Interviewer: The site centres on the only tryptophan in the target, a type II toxin-antitoxin RelE/ParE family toxin from Actinocrinis.

The target sequence is MTDDAAVLYELSWEPEAIEQLASLAKSYPEAAAGVVPAVHRLAAEPRPVDSTPLGGSGTYRRLQTGYIRVIYAISETTHTVRVVLVGRADQPR

The starting minibinder, 89 residues long, is SARKFLKKMFDELEELIEKIRNPRMKRVYRSELRNFKRIMEAFFRKIFGGDDDDDDDDDAIDNLFDSFMKELQAMMRLVKKRLEKQRSQ

This is the structural model for those sequences.
């Protein structure tokens, strides 16, 4: 996370997403530990090159660390990033 | 102990965050620390709160602790750097 970001987004996690991440941590501890800093970086850059759009609205995006995929929503109106779903992917990244 | 060190770092980091003058930056760091606490609590609950013994996955626990410590240390450095810049203004 950079200290110099001019516009920062406030991060939030849906409770279910936290539970999903915690449930995966036993099987994929390195991936689970990597998700937290990857999501933290979204505060300064919500559309990093390693995330991809999900659907056509521009609201939802997808990140992946190892076998763990993360779906999050961006609100430009409130300057928030909300993690909505964490799950296991079929192939690691 | 590792848990005792984490608690001390949480307490120190909370205190430092409250000294940030920029309200947007203070809010972002507060939210990040709160999110980290919620995630850590959920991780420990899933690892220690089940009916399994503590020996099932020692490598996973070590990796999680190391990662938590690294992330908290990184956040601590960023907050201290911000406070140093703020103090010199």

How do they meet?

Designer: All structures and outcomes here are computed, not measured. The binder's second helix lies along the target strand carrying Leu8, Glu10 and Trp13, then crosses a helical surface running from Ile18 to Ala25. Its third helix reaches target Ala33, Pro37 and His40. Each trial alters the best design so far, the reference.

Interviewer: How would binding shift if the binder took on E32D and L78Q?

Designer: It would probably strengthen, and this becomes the reference. Binder Glu32 and Leu78, in the second and third helices, both lay against target Met1. The shorter Asp32 hydrogen bonds to target His40 instead, and Gln78 grazes that histidine. Binder Ser31 also moves its hydrogen bond from target Glu10 to the Leu11 backbone. Polar partners may suit His40, though neither substitution can be credited separately.

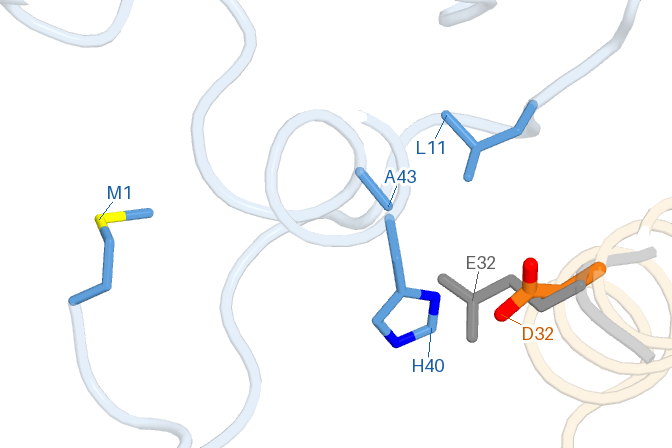
E32D near target Met1, Leu11 and His40, with the old side chain gray, the new one orange and target residues blue. In every panel, a dashed line is a polar contact in that particular model; the text follows the consensus of the predictions, so the two can differ.

Interviewer: Following Y29L, A42T and F43Y, how does the binder compare?

Designer: It is predicted to bind far worse, with no reliable placement on the target. In the second helix, Tyr29 rested on target Leu8, Ala42 skimmed Ile18, Glu19 and Ala22, and Phe43 covered Leu21, Ala22, Ala25 and Ala32. A hydroxyl could be costly on that nonpolar patch, but any of the substitutions may be responsible.

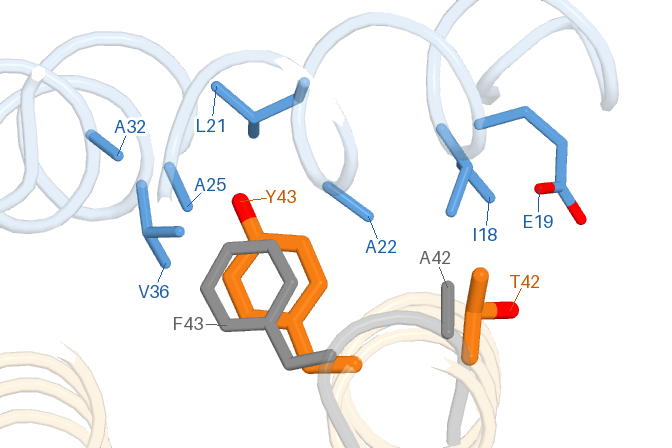
F43Y and A42T with target Ile18, Glu19, Leu21, Ala22, Ala25 and Ala32.

Interviewer: Is the binder improved by A42W and R45H?

Designer: It appears not; predicted binding worsens sharply and the docking becomes uncertain. Tryptophan may not fit where binder Ala42 faces the target helix. Histidine, shorter and mostly neutral, is also a poor replacement for Arg45 in its salt bridge with target Glu19.

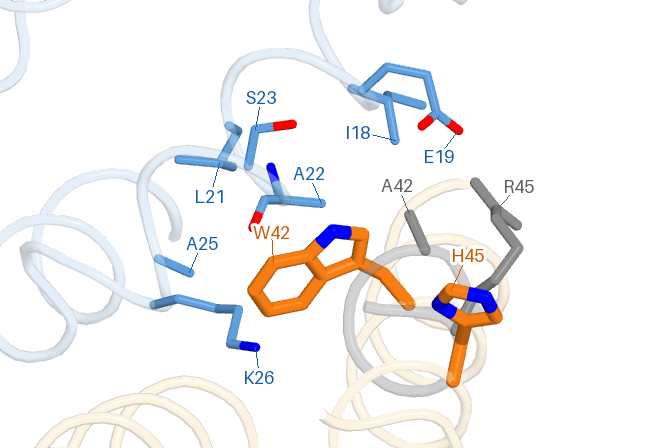
A42W and R45H laid onto the earlier design's pose, near target Ile18, Glu19 and Ala22.

Interviewer: Is the variant with S31N and E71Q predicted to bind more strongly?

Designer: No, it appears to bind much more weakly, without a dependable pose. Binder Ser31 sat against target Glu10 and bonded to the Leu11 backbone, while Glu71, in the third helix, lay against Pro37 and His40. One substitution adds bulk and the other removes a charge, and this trial cannot separate them.

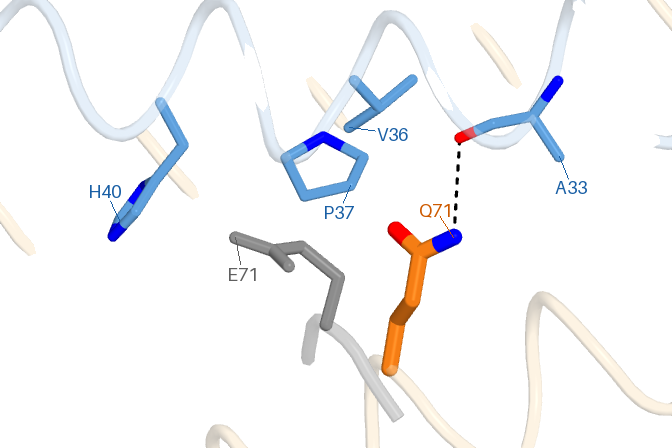
E71Q with target Ala33, Val36, Pro37 and His40.

Interviewer: If we introduced D52Y with E71Q, should we expect improvement?

Designer: No, expect a steep decline, again with no clear binding arrangement. Binder Asp52 is in a loop and has no lasting target contact in the reference. Suspicion falls on the shared loss of Glu71 beside target Pro37 and His40, although tyrosine could disturb the loop.

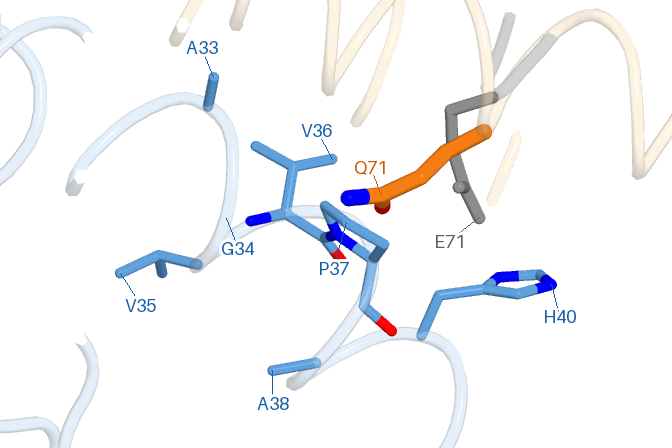
E71Q laid onto the earlier design's pose, near target Ala33, Val36, Pro37 and His40.

Interviewer: Does R24L make this a weaker binder?

Designer: Yes, far weaker in the prediction, which cannot settle on a pose. Binder Arg24, early in the second helix, hydrogen bonded to the backbone of target Leu8. Leucine's side chain cannot do that, so this end of the interface seems to need a polar anchor.

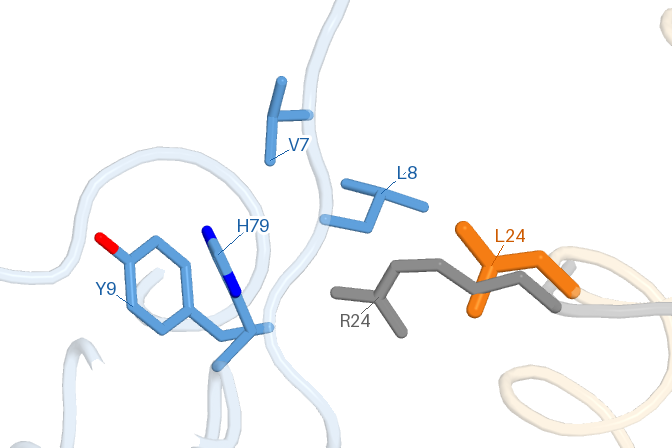
R24L with target Val7, Leu8, Tyr9 and His79.

Interviewer: How would binding shift with R24L, R38F and F43Y together?

Designer: It would likely weaken greatly, and no credible complex emerges. Binder Arg38 bonded to the target's Trp13 backbone and leaned on Ile18; phenylalanine cannot supply that bond. Tyr43 again brings a hydroxyl to the patch around target Leu21. But R24L alone causes a large loss, so we learn little about its companions.

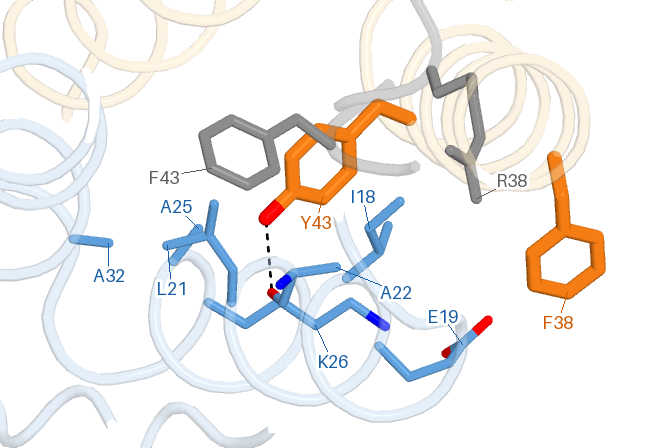
F43Y and R38F with target Ile18, Leu21, Ala22, Ala25 and Ala32.

Interviewer: Following E71Q alone, how does the binder compare?

Designer: It is modelled to bind far worse than the reference. Gln71 still touches target Pro37, adds Val36 and bonds to the Ala33 backbone, but it leaves His40. Binder Ser67 loses its hold on Ala33, while Ser31 regains its bond to Glu10. The two side chains are nearly the same size, so glutamate's charge probably matters. This substitution could account for both earlier losses that included it.

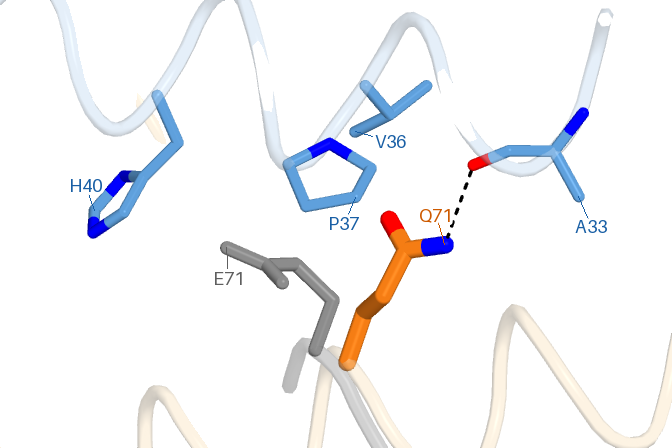
E71Q beside target Ala33, Val36, Pro37 and His40.

Interviewer: Is the binder improved by L13Q, K46A and Q78E?

Designer: It appears so in the prediction, and all three carry forward. Binder position 13, in the first helix, has no steady target contact either way. Ala46 gives up lysine's salt bridge to target Glu19 and hydrogen bond to Ser23, but stays on Ala22 and bonds through its backbone to Lys26. Glu78 now hydrogen bonds to target His40. Elsewhere, binder Ser31 switches back from Leu11 to Glu10, and Phe36 and Ala60 lose contact. Another acid beside His40 is a plausible benefit, though it is not isolated.

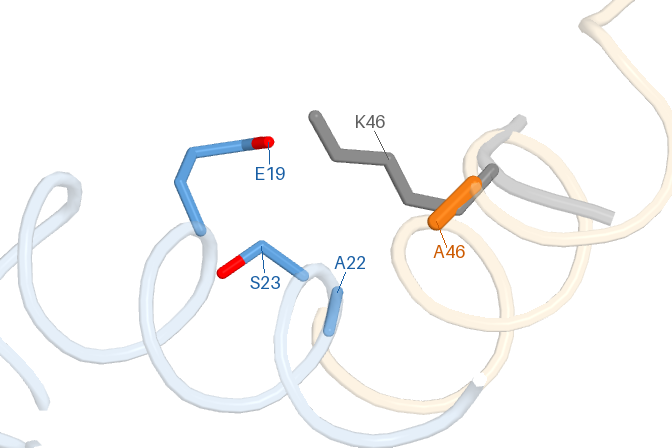
K46A with target Glu19, Ala22 and Ser23.

Interviewer: Is the variant with R24K, A46K and E71K predicted to bind more strongly?

Designer: No, it appears far weaker, and its position on the target is unresolved. Binder Arg24 was only brushing target Val7 and Leu8, and Lys46 restores a residue that earlier references carried over Ala22. Reversing the charge of Glu71, beside target Val36 and Pro37, is my main suspect, given the result for glutamine.

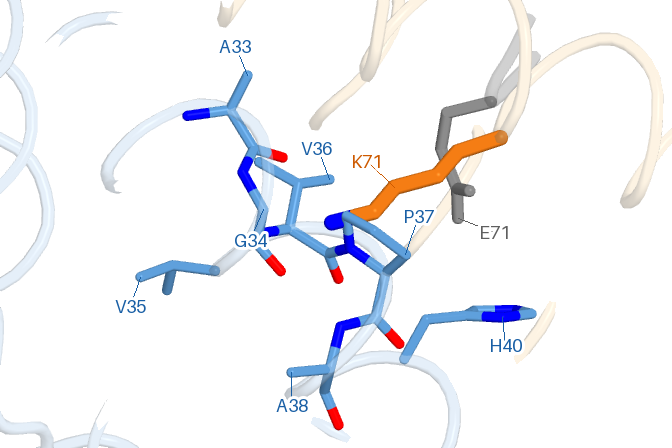
E71K laid onto the earlier design's pose, near target Val36, Pro37 and His40.

Interviewer: If we introduced R38K and E71V, should we expect improvement?

Designer: No, expect a large decline. Binder Lys38 keeps arginine's contact with target Ile18, Val71 keeps glutamate's with Val36 and Pro37, and Phe36 even regains Val36. The contacts don't explain the loss, though Glu71's charge is once more missing.

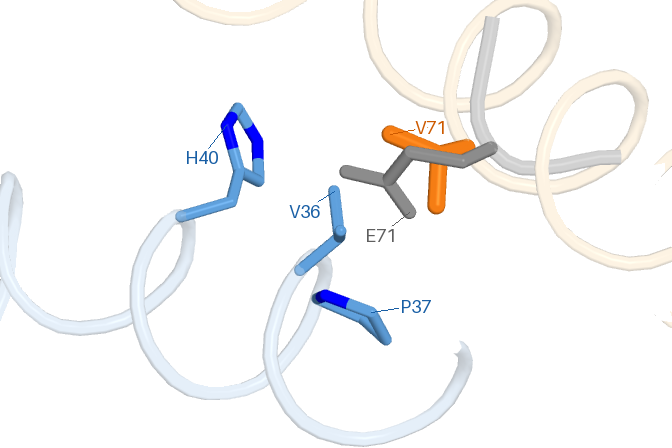
E71V with target Val36, Pro37 and His40.

Interviewer: Do R27E, F43N and E71L make this a weaker binder?

Designer: Yes, much weaker by prediction, with no trustworthy pose. Binder Arg27 formed a salt bridge with target Glu10, which glutamate would repel. Asn43 puts a small polar group where a ring covered target Leu21 and the nearby alanines, and Leu71 removes the acid beside Val36 and Pro37. Each could hurt.

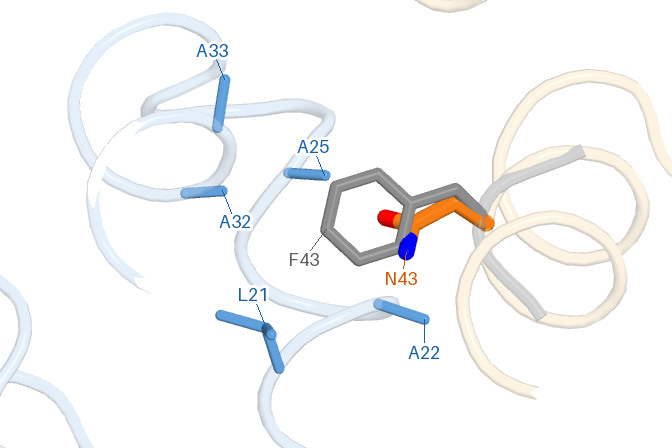
F43N laid onto the earlier design's pose, near target Leu21, Ala22, Ala25 and Ala32.

Interviewer: How would binding shift if the binder took on V28I?

Designer: It would probably strengthen, making this the new reference. Binder Val28, in the second helix, touched target Leu8, Tyr9 and Glu10. Ile28 keeps Leu8 and Glu10 but leaves Tyr9. With no new partner to explain the gain, I infer that the extra carbon gives a snugger nonpolar fit against Leu8.

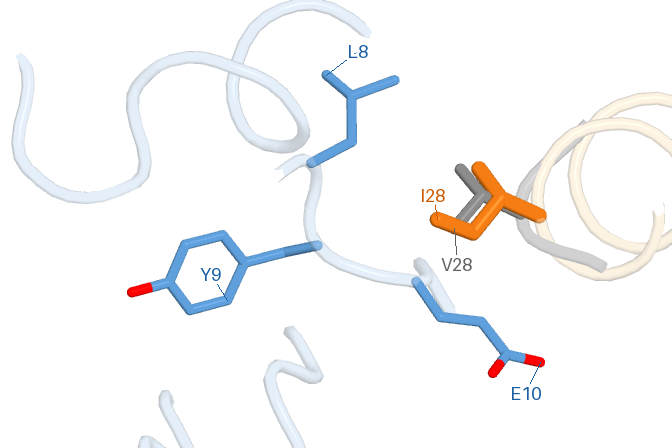
V28I with target Leu8, Tyr9 and Glu10.

Interviewer: Following I28N, D32H and E78D, how does the binder compare?

Designer: It is predicted to bind far worse. Polar Asn28 loses target Leu8, keeping only Glu10, and the shorter Asp78 no longer reaches His40. Binder His32 touches Leu11 and, unlike the reference's Asp32, hydrogen bonds to His40. Glu71 bonds to His40 too, and binder Lys85 pairs with target Asp3. Those additions evidently fail to offset the lost contacts or the removed charge at position 32.

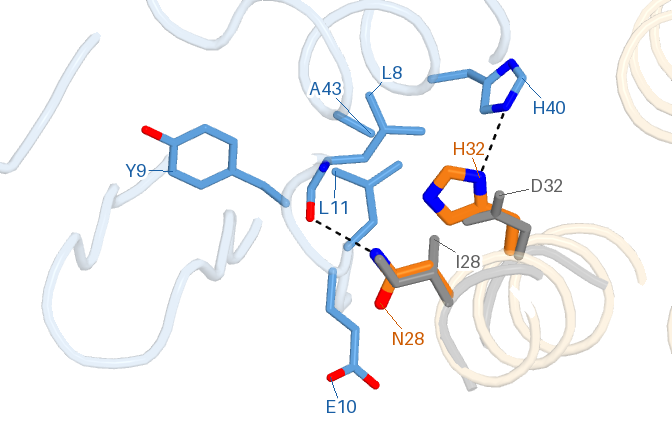
I28N and D32H with target Leu8, Glu10, Leu11 and His40.

Interviewer: Is the binder improved by D32A?

Designer: It appears not; predicted binding worsens. Binder Asp32 rested against target His40, whereas alanine makes no lasting contact. Glu71 shifts from target Val36 to His40 without making up the difference. Aspartate's reach, its charge, or both seem useful here.

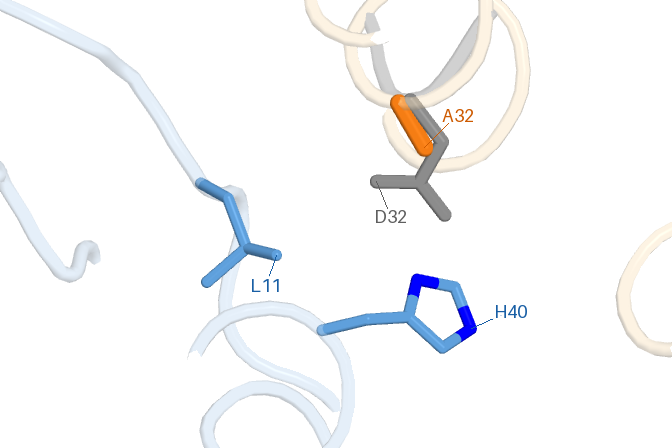
D32A with target Leu11 and His40.

Interviewer: Is the variant with N35F, S67N and E71D predicted to bind more strongly?

Designer: No, it appears much weaker and cannot be placed with any certainty. Binder Asn35 hydrogen bonded to the target's Leu11 backbone while lying against Trp13, and phenylalanine cannot keep that bond. Asn67 adds bulk where serine skimmed target Ala33. Asp71 keeps the charge but shortens the side chain facing Val36 and Pro37. With those companions, we cannot tell whether aspartate alone would serve.

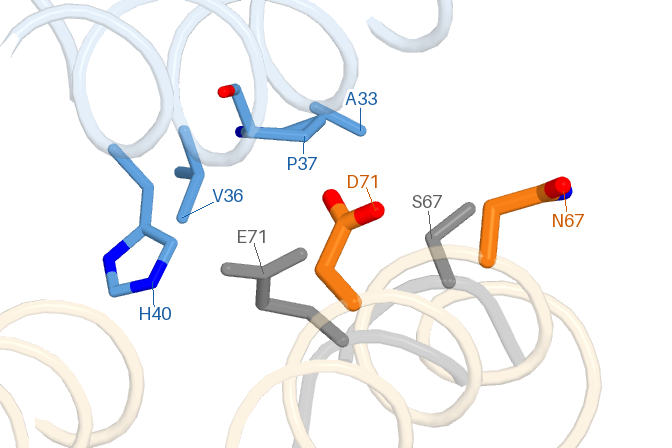
E71D and S67N laid onto the earlier design's pose, near target Ala33, Val36, Pro37 and His40.

Interviewer: If we introduced Y29W, should we expect improvement?

Designer: No, expect a large decline. Binder Tyr29 only grazed target Leu8, and Trp29 grazes His40 instead, while Glu71 loses Val36. Such light contacts hardly explain the size of the drop. The larger ring may disturb how the binder's helices sit together.

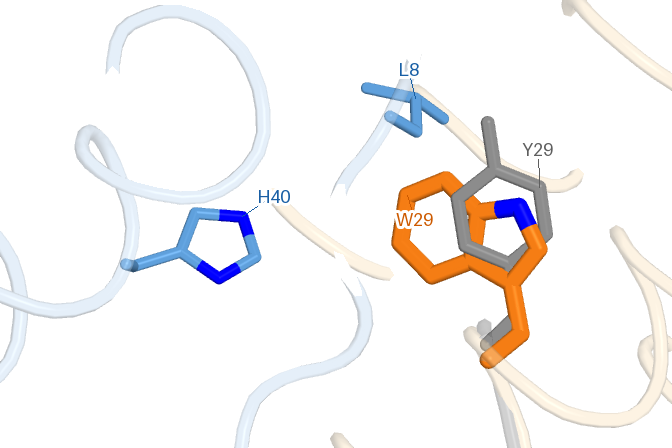
Y29W with target Leu8 and His40.

Interviewer: Does S31N alone make this a weaker binder?

Designer: Yes, it is predicted to be far weaker. Binder Asn31 keeps serine's contact with target Glu10 and even adds a hydrogen bond to it, so the contacts give no explanation. Perhaps the larger side chain is awkward so close to the target strand.

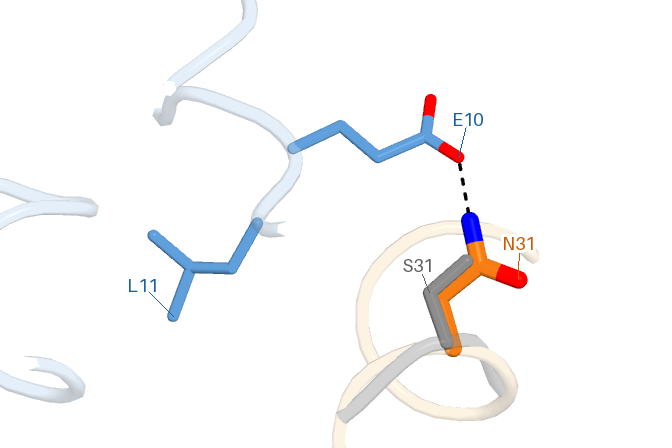
S31N with target Glu10 and Leu11.

Interviewer: How would binding shift with S31N, F36L and F43I together?

Designer: It would likely weaken, though less than with S31N alone. Binder Asn31 stays against target Glu10 and now bonds to the Leu11 backbone, and Leu36 brushes Val36, where phenylalanine had no steady contact. Ile43 keeps target Ala22 and Ala25 but loses Leu21 and Ala32. Binder Ile39 gains Val36, Ser67 bonds to the Ala33 backbone, and Glu71 bonds to His40 as Asp32 and Glu78 let go of it. That rearrangement may partly accommodate asparagine, but no single cause stands out.

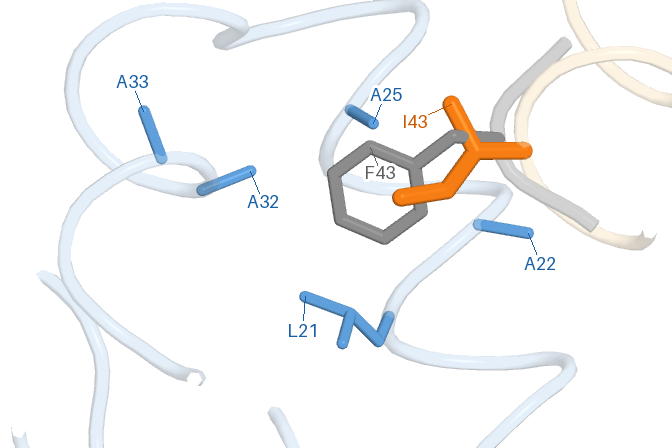
F43I with target Leu21, Ala22, Ala25, Ala32 and Ala33.

Interviewer: Which design is best overall?

Designer: The reference established by V28I. It differs from the start by L13Q, V28I, E32D, K46A and L78E, and it is predicted to bind far better, with a confidently modelled interface.

Its sequence is SARKFLKKMFDEQEELIEKIRNPRMKRIYRSDLRNFKRIMEAFFRAIFGGDDDDDDDDDAIDNLFDSFMKELQAMMREVKKRLEKQRSQ

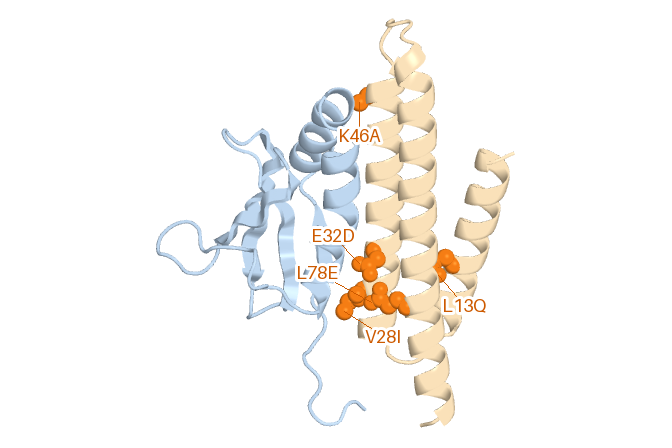
The final complex, with the target pale blue, the binder pale orange and side chains that differ from the start as orange spheres.

Interviewer: What does this target want from a binder?

Designer: Along the target strand, the predictions favor Arg24 bonding to the Leu8 backbone, nonpolar Met25 and Ile28 over Leu8, and Arg27 paired with Glu10. They favor a small Ser31, and retain Asn35 bonding to the Leu11 backbone beside Trp13.

Further along, the favored binder has Ile39 against target Trp13 and Ile18, Arg38 on Ile18, Phe43 spanning Leu21 and the nearby alanines, Arg45 paired with Glu19, Ala46 on Ala22 and Leu64 on Ala33. Several of these are never varied alone, so their support is mainly structural.

Around target His40, the predictions favor acids: Asp32 and Glu78 at the histidine itself, and Glu71 nearby on Val36 and Pro37. Every variant that replaces Glu71 fares far worse. The clearest substitutions to avoid are R24L, Y29W, S31N, E71Q and, less severely, D32A. Both S31N and E71Q add a hydrogen bond yet lower predicted binding, so a new bond is not reason enough to give up a side chain of suitable size and charge.